The target is integration host factor subunit alpha from Nitrospirota.

Target sequence: MEFFVGSRRNIYMTKVDLIDVLFDNVGLLRNEAEDLVETILQTMKQTLAGGESIKISGFGTFNVRKKRSRRGRNPKTGEDIEITPRVVVTFHPSNGLKSMVE

Starting binder sequence: MSEIQRRIARLQRRRKGLIIMIVKAKAFVMVYQDWAEQNPEIDPDDVERDLTGFFEVIEEQEEILAAIEDRLDELEEEDEEENQ

All structures and binding effects described here were computed, and none was measured.

The first variant carried E41R, in the loop between the binder's two helices, where the glutamate only grazed target T84. It was predicted to gain affinity over the starting design and became the reference. The arginine lay against target P85 and R86, and its backbone hydrogen-bonded to that of target V87. The long side chain probably helped seat the loop along this target strand, and removing a negative charge near R86 evidently did no net harm.

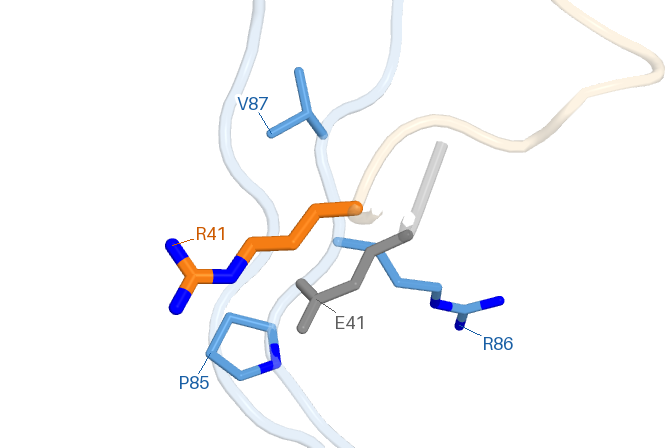
E41R beside target P85, R86 and V87, with the old binder laid onto the new pose, the old side chain gray, the new one orange and target residues blue. The close-ups each come from a single predicted structure, whose polar contacts are dashed; the description keeps to bonds found in a majority of the models.

M21Q changed a helix 1 methionine that rested on target S57 and G58. The binding outlook was likely neutral, and the reference was kept. Glutamine reached the same residues, suggesting that this small, partly polar patch did not require a hydrophobic partner.

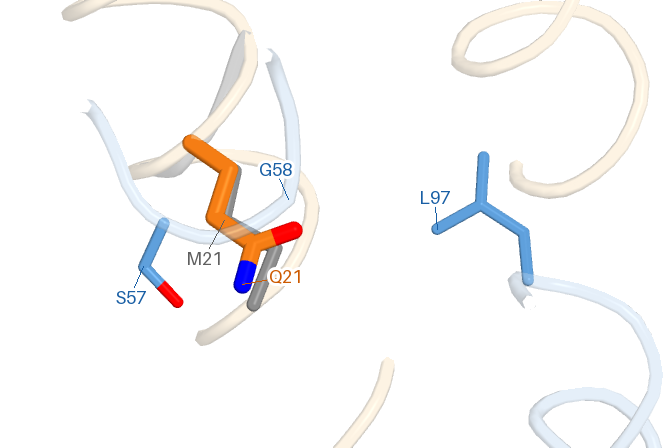
M21Q with target S57, G58 and L97.

Next came V23I, Y32F and E59L. In helix 1, V23 sat against target L18, V21 and L22, and Y32 against target F62; in helix 2, E59 brushed target F4. Predicted affinity was reduced, and the mutations were dropped. I23 kept the valine's partners, F32 moved to target V89, and L59 met target S7. Binder L18 and F28 also lost touch with target M100 and I56, respectively. A larger residue at 23 may have nudged the helix, but the cause was not isolated.

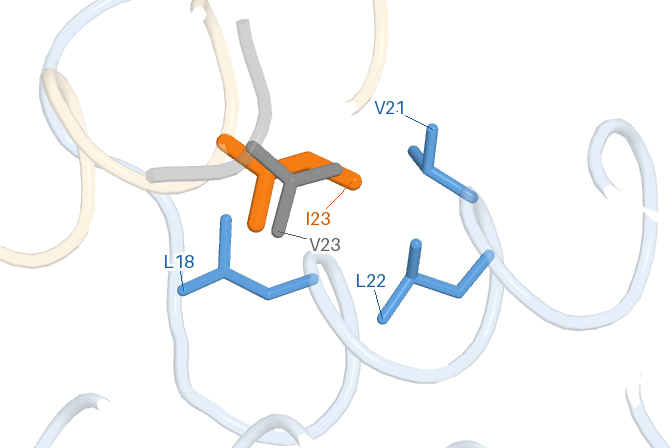
V23I with target L18, V21 and L22.

R41L, F55L and V57W altered the loop arginine at target P85 to V87, a phenylalanine on target I11, and a valine against target F59, F91 and P93. Compared with the reference, this variant was modelled as far weaker and was discarded. L41 kept the backbone hydrogen bond but left P85 and R86, L55 had no lasting partner, and W57 retained only F59. Tryptophan may have been too bulky for that aromatic patch, although the other losses could also have mattered.

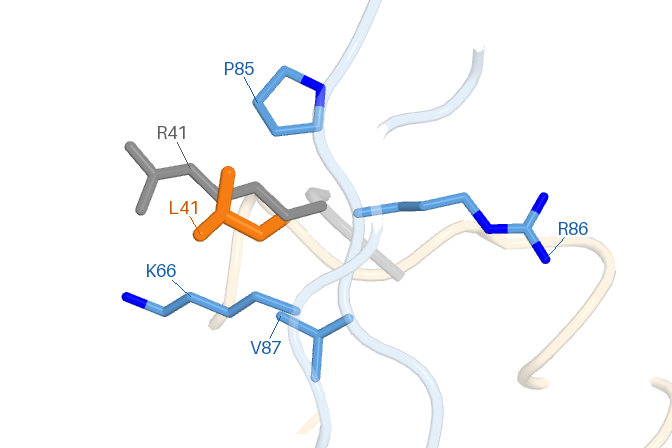
R41L with target K66, P85, R86 and V87.

Another variant combined R14K, D50K and E56Q. Binder R14 lay on target M100 and hydrogen-bonded to the backbones of M100 and E102. D50 skimmed target F62 and V89 to F91, while E56 had no consistent partner. The prediction marked this as probably a neutral change, so the reference stood. K14 kept only the bond to M100, K50 bonded to the backbone of target V89, and Q56 stayed free. Either the gain offset the loss, or these polar contacts contributed little.

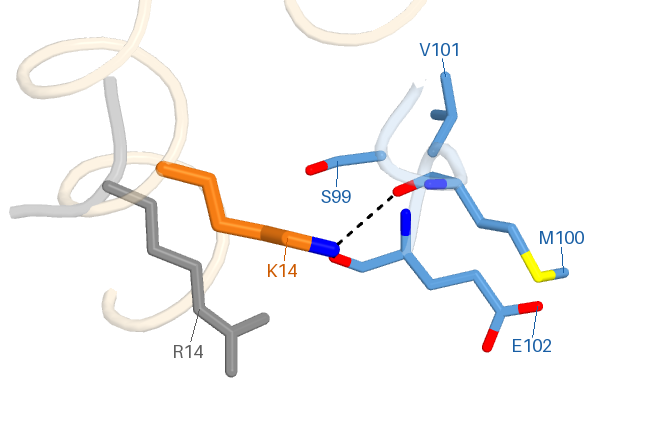
R14K with target S99, M100, V101 and E102.

M21K, A27S and Y32L all fell in helix 1, where M21 met target S57 and G58, A27 lightly touched target L18, I40, L41 and M44, and Y32 met target F62. I'd call this variant a predicted loser for binding, and it was not retained. K21 contacted target S57 and F59, while S27 and L32 kept their predecessors' neighbors. A hydroxyl in hydrophobic surroundings at 27, or the missing ring at 32, could explain the decline, as could the new charge at 21.

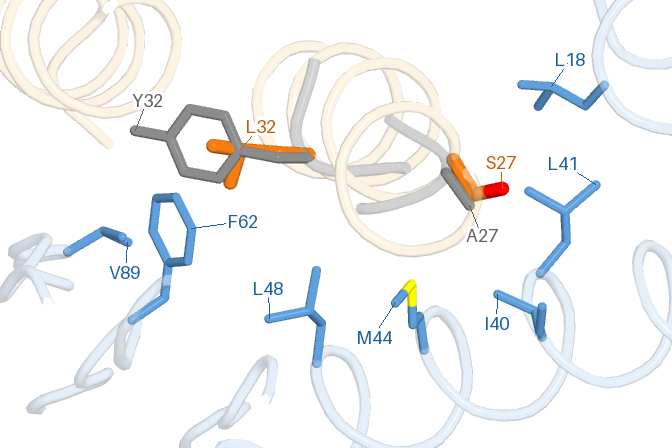
A27S and Y32L with target L18, I40, L41, M44, L48, F62 and V89.

W35V, R41I and R49V were tried together. Binder W35 covered target L48, F62, V64 and V89 and hydrogen-bonded to the L48 backbone. R41 held target P85 to V87, and R49 bonded to the backbone of target V89. The variant was predicted to lose a great deal of affinity and was set aside. V35 and I41 made no stable contacts, V49 only grazed V89, and the binder settled into a different position. Short, branched side chains probably could not replace the reach and hydrogen bonding of these neighboring anchors.

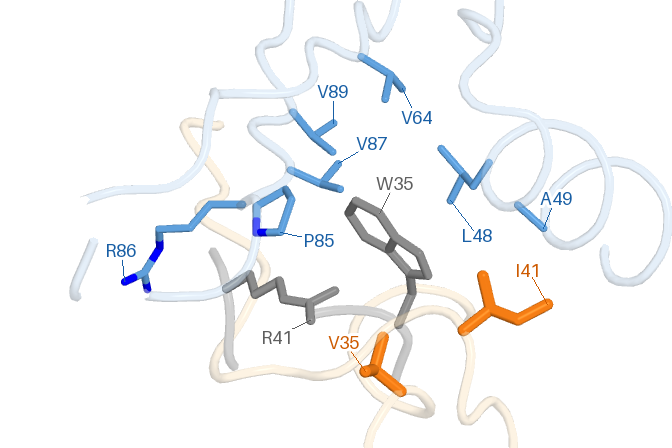
W35V and R41I with target L48, A49, V64, P85, R86, V87 and V89.

R14K returned with K16L and V31R. R14 bonded to target M100 and E102, K16 brushed target N25 and V26, and V31 nestled against target L41, M44 and K45. The binding outlook was strongly negative, leaving the reference in place. The binder moved, K14 lost its contacts, and L16 met V26. R31 kept the valine's partners and added a bond to the L41 backbone. Since R14K had been tolerated in other company, the likelier culprit was a bulky positive residue at 31, pressed into a largely hydrophobic site beside target K45.

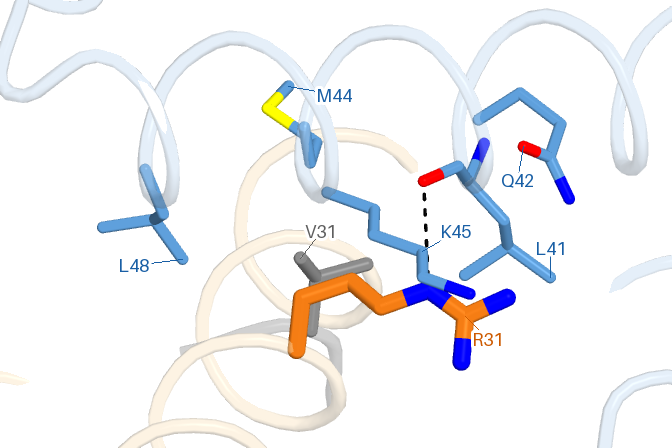
V31R with target L41, Q42, M44, K45 and L48.

K24Q, F54M and I64V changed residues resting, respectively, on target I40, on target F59, F62 and F91, and on target L97 and K98. Predicted affinity was essentially unchanged, and none was adopted. Q24 made only glancing contacts, but M54 and V64 preserved their predecessors' partners. Flexible methionine apparently fitted the target's aromatic cluster, suggesting that position 54 needed hydrophobic bulk more than a ring.

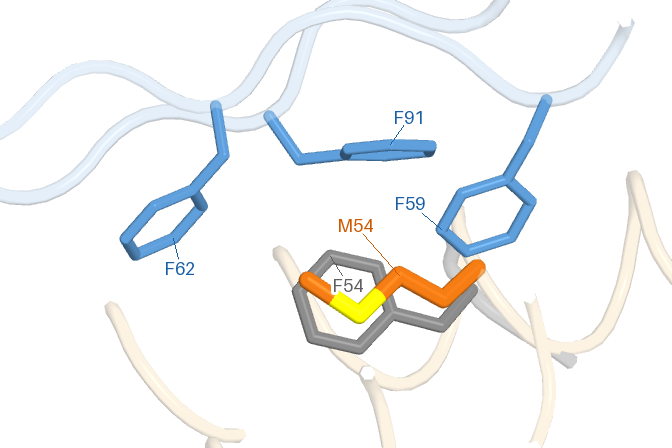
F54M with target F59, F62 and F91.

F28M, Q33Y and I64W followed. Binder F28 occupied a pocket lined by target M44, L48, I54, I56, F59 and F62. Q33 just reached target I11, and I64 lay on target L97 and K98. Against the reference, computed binding was far weaker, and the variant was rejected. M28 no longer reached I56 or F59, Y33 grazed target R8, and W64 switched to target V101. Binder W35 also lost its bond to target L48. An underfilled pocket at 28 and crowding at 64 were both plausible causes.

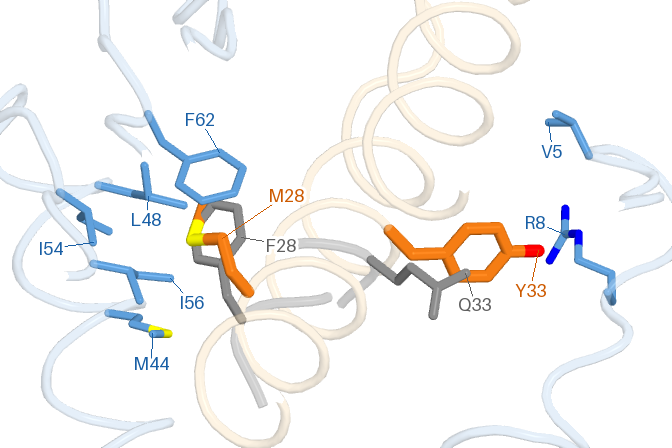
F28M and Q33Y with target V5, R8, M44, L48, I54, I56 and F62.

A25F, R41D and F55Y replaced an alanine against target F59, the arginine at target P85 to V87, and the phenylalanine on target I11. The model rated this as probably a much poorer binder, so it went no further. F25 spread over target I56, F59 and F62, and Y55 added target M13 and a bond to the I11 backbone. However, D41 kept only faint contacts, the binder was displaced, and its R14 lost target M100 and E102. The ring at 25 may have acted as a wedge while the loop lost its hold.

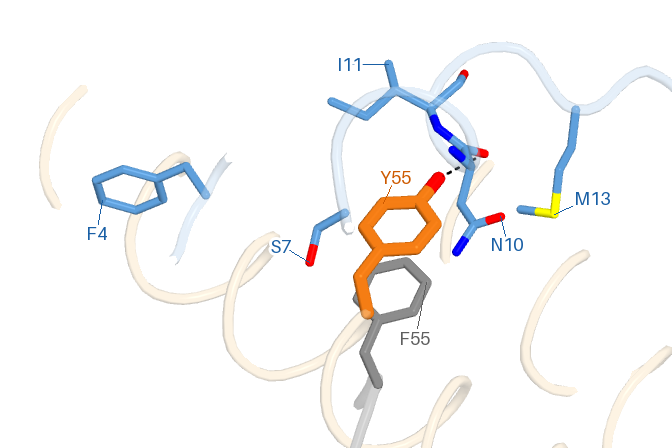
F55Y with target F4, S7, N10, I11 and M13.

In the variant with L18Q, Q33R and D46E, the original binder L18 had leaned on target M100, while Q33 and D46 had only skirted target I11 and V89, respectively. I'd call it neutral for predicted binding, and the reference remained. Q18 let go of M100, R33 still skirted I11, and E46 brushed target R86 and V88. These positions seemed peripheral enough to accept polar substitutions.

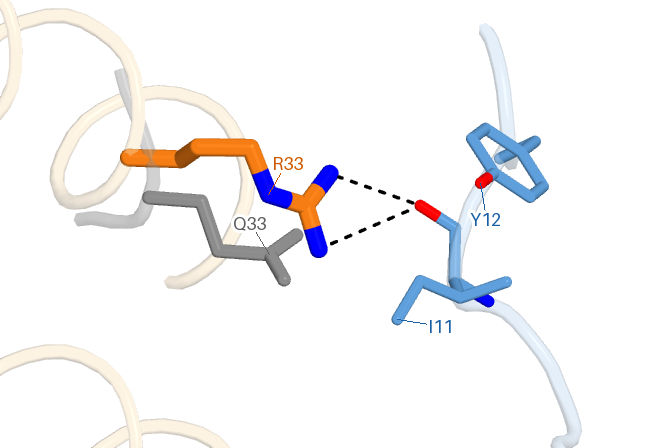
Q33R with target I11 and Y12.

N39K, R49K and Q61E involved a loop asparagine that grazed target V87 and two helix 2 residues that hydrogen-bonded to the target backbone, R49 at V89 and Q61 at G58. The variant was expected to lose affinity and was not kept. Neither lysine found a lasting partner, and E61 only brushed target G58 and F59. The lost bonds offered a likely explanation: lysine has less reach than arginine, and glutamate lacks the amide hydrogens that glutamine can donate to a backbone carbonyl.

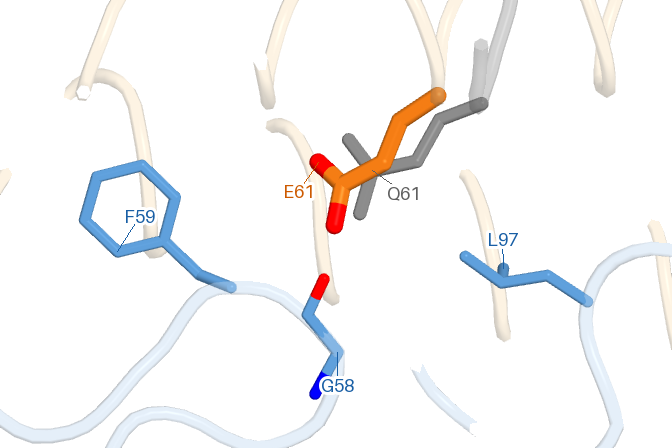
Q61E with target G58, F59 and L97.

D43Q, E56F and I68N changed a loop residue marginally touching target V87, the unengaged E56, and an isoleucine on target M100 and V101. The binding outlook was likely neutral, so the reference was unchanged. Q43 reached target R86, F56 found no partner, and N68 disengaged. The contact at 68 was perhaps dispensable, or its loss was balanced by the gain at 43.

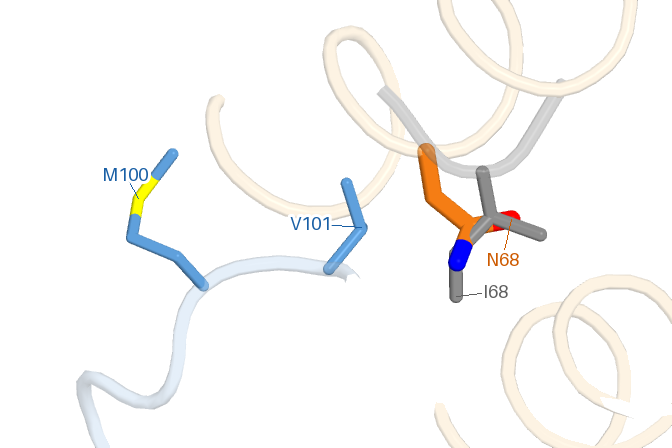
I68N with target M100 and V101.

D50N was tested alone, at the aspartate that skimmed target F62 and V89 to F91. Affinity after the mutation was predicted to stay about the same, and it was not carried forward. Asparagine hydrogen-bonded to the V89 backbone, as lysine had here, again without a predicted benefit. A bond at an exposed site may merely replace one to water.

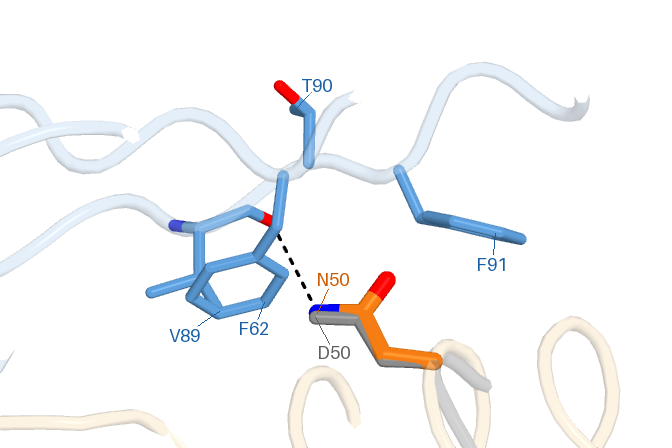
D50N with target F62, V89, T90 and F91.

F28P, R49Y and D50H changed the pocket-filling phenylalanine, the arginine bonded to target V89, and the lightly engaged aspartate next to it. Relative to the reference, predicted binding was far weaker, and the variant was abandoned. No reliable bound arrangement emerged, so new contacts could not be assigned. Proline was the leading suspect, since it would both vacate the pocket and interrupt the backbone hydrogen bonds of helix 1.

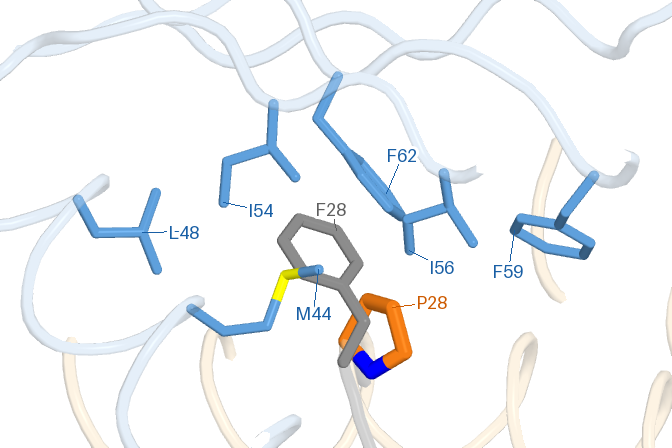
F28P with target M44, L48, I54, I56, F59 and F62.

R14N, Y32F and V57G altered the arginine bonded to target M100 and E102, the tyrosine on target F62, and the valine against target F59, F91 and P93. The prediction marked this as probably a better binder, and it became the reference. N14 kept both the contact and the backbone bond with M100, F32 stayed on F62, and G57 only grazed F59. The contacts did not explain the gain. Glycine may have relieved crowding, consistent with the earlier decline when tryptophan was among the changes, but no mutation could be credited alone, and Y32F had also appeared in a variant predicted to be weaker.

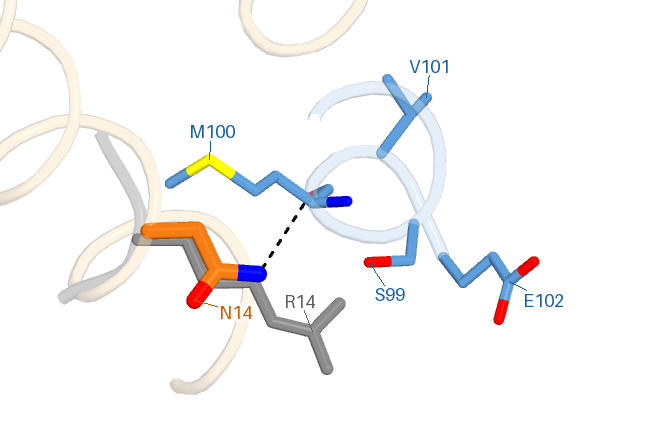
R14N with target S99, M100, V101 and E102.

That variant was the best overall. It carried R14N, Y32F, E41R and V57G, had a confidently modelled interface, and was predicted to bind far better than the starting design.

Final binder sequence: MSEIQRRIARLQRNRKGLIIMIVKAKAFVMVFQDWAEQNPRIDPDDVERDLTGFFEGIEEQEEILAAIEDRLDELEEEDEEENQ

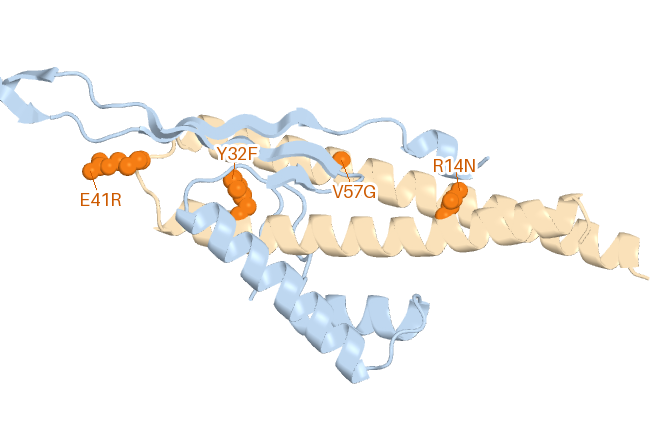
The whole final complex, with the target pale blue, the binder pale orange and side chains that differ from the start shown as orange spheres.

Taken together, the predictions favored a hydrophobic helix 1 face against this target. Binder F28 filled the pocket around target M44, L48, I54 and F62, flanked by an aromatic residue at 32 and tryptophan at 35, with compact nonpolar residues at 23, 25, 27 and 31. On helix 2, they favored phenylalanine or methionine at 54 against the target's aromatic cluster, a small residue at 57, and a modest aliphatic one at 64. The preferred polar anchors addressed the target backbone: R41 at V87, R49 at V89, Q61 at G58, and a hydrogen-bond donor at 14 for M100. Of these, only R41 was supported by an isolated mutation.

Binder positions 18, 21, 33, 43, 46, 50, 56 and 68 each tolerated at least one substitution without a predicted gain. The predictions argued against replacing F28, W35, R41 or R49, putting proline in helix 1, placing a charge at 31 or 61, or forcing large rings into 25, 57 or 64, although these warnings all came from variants with several mutations.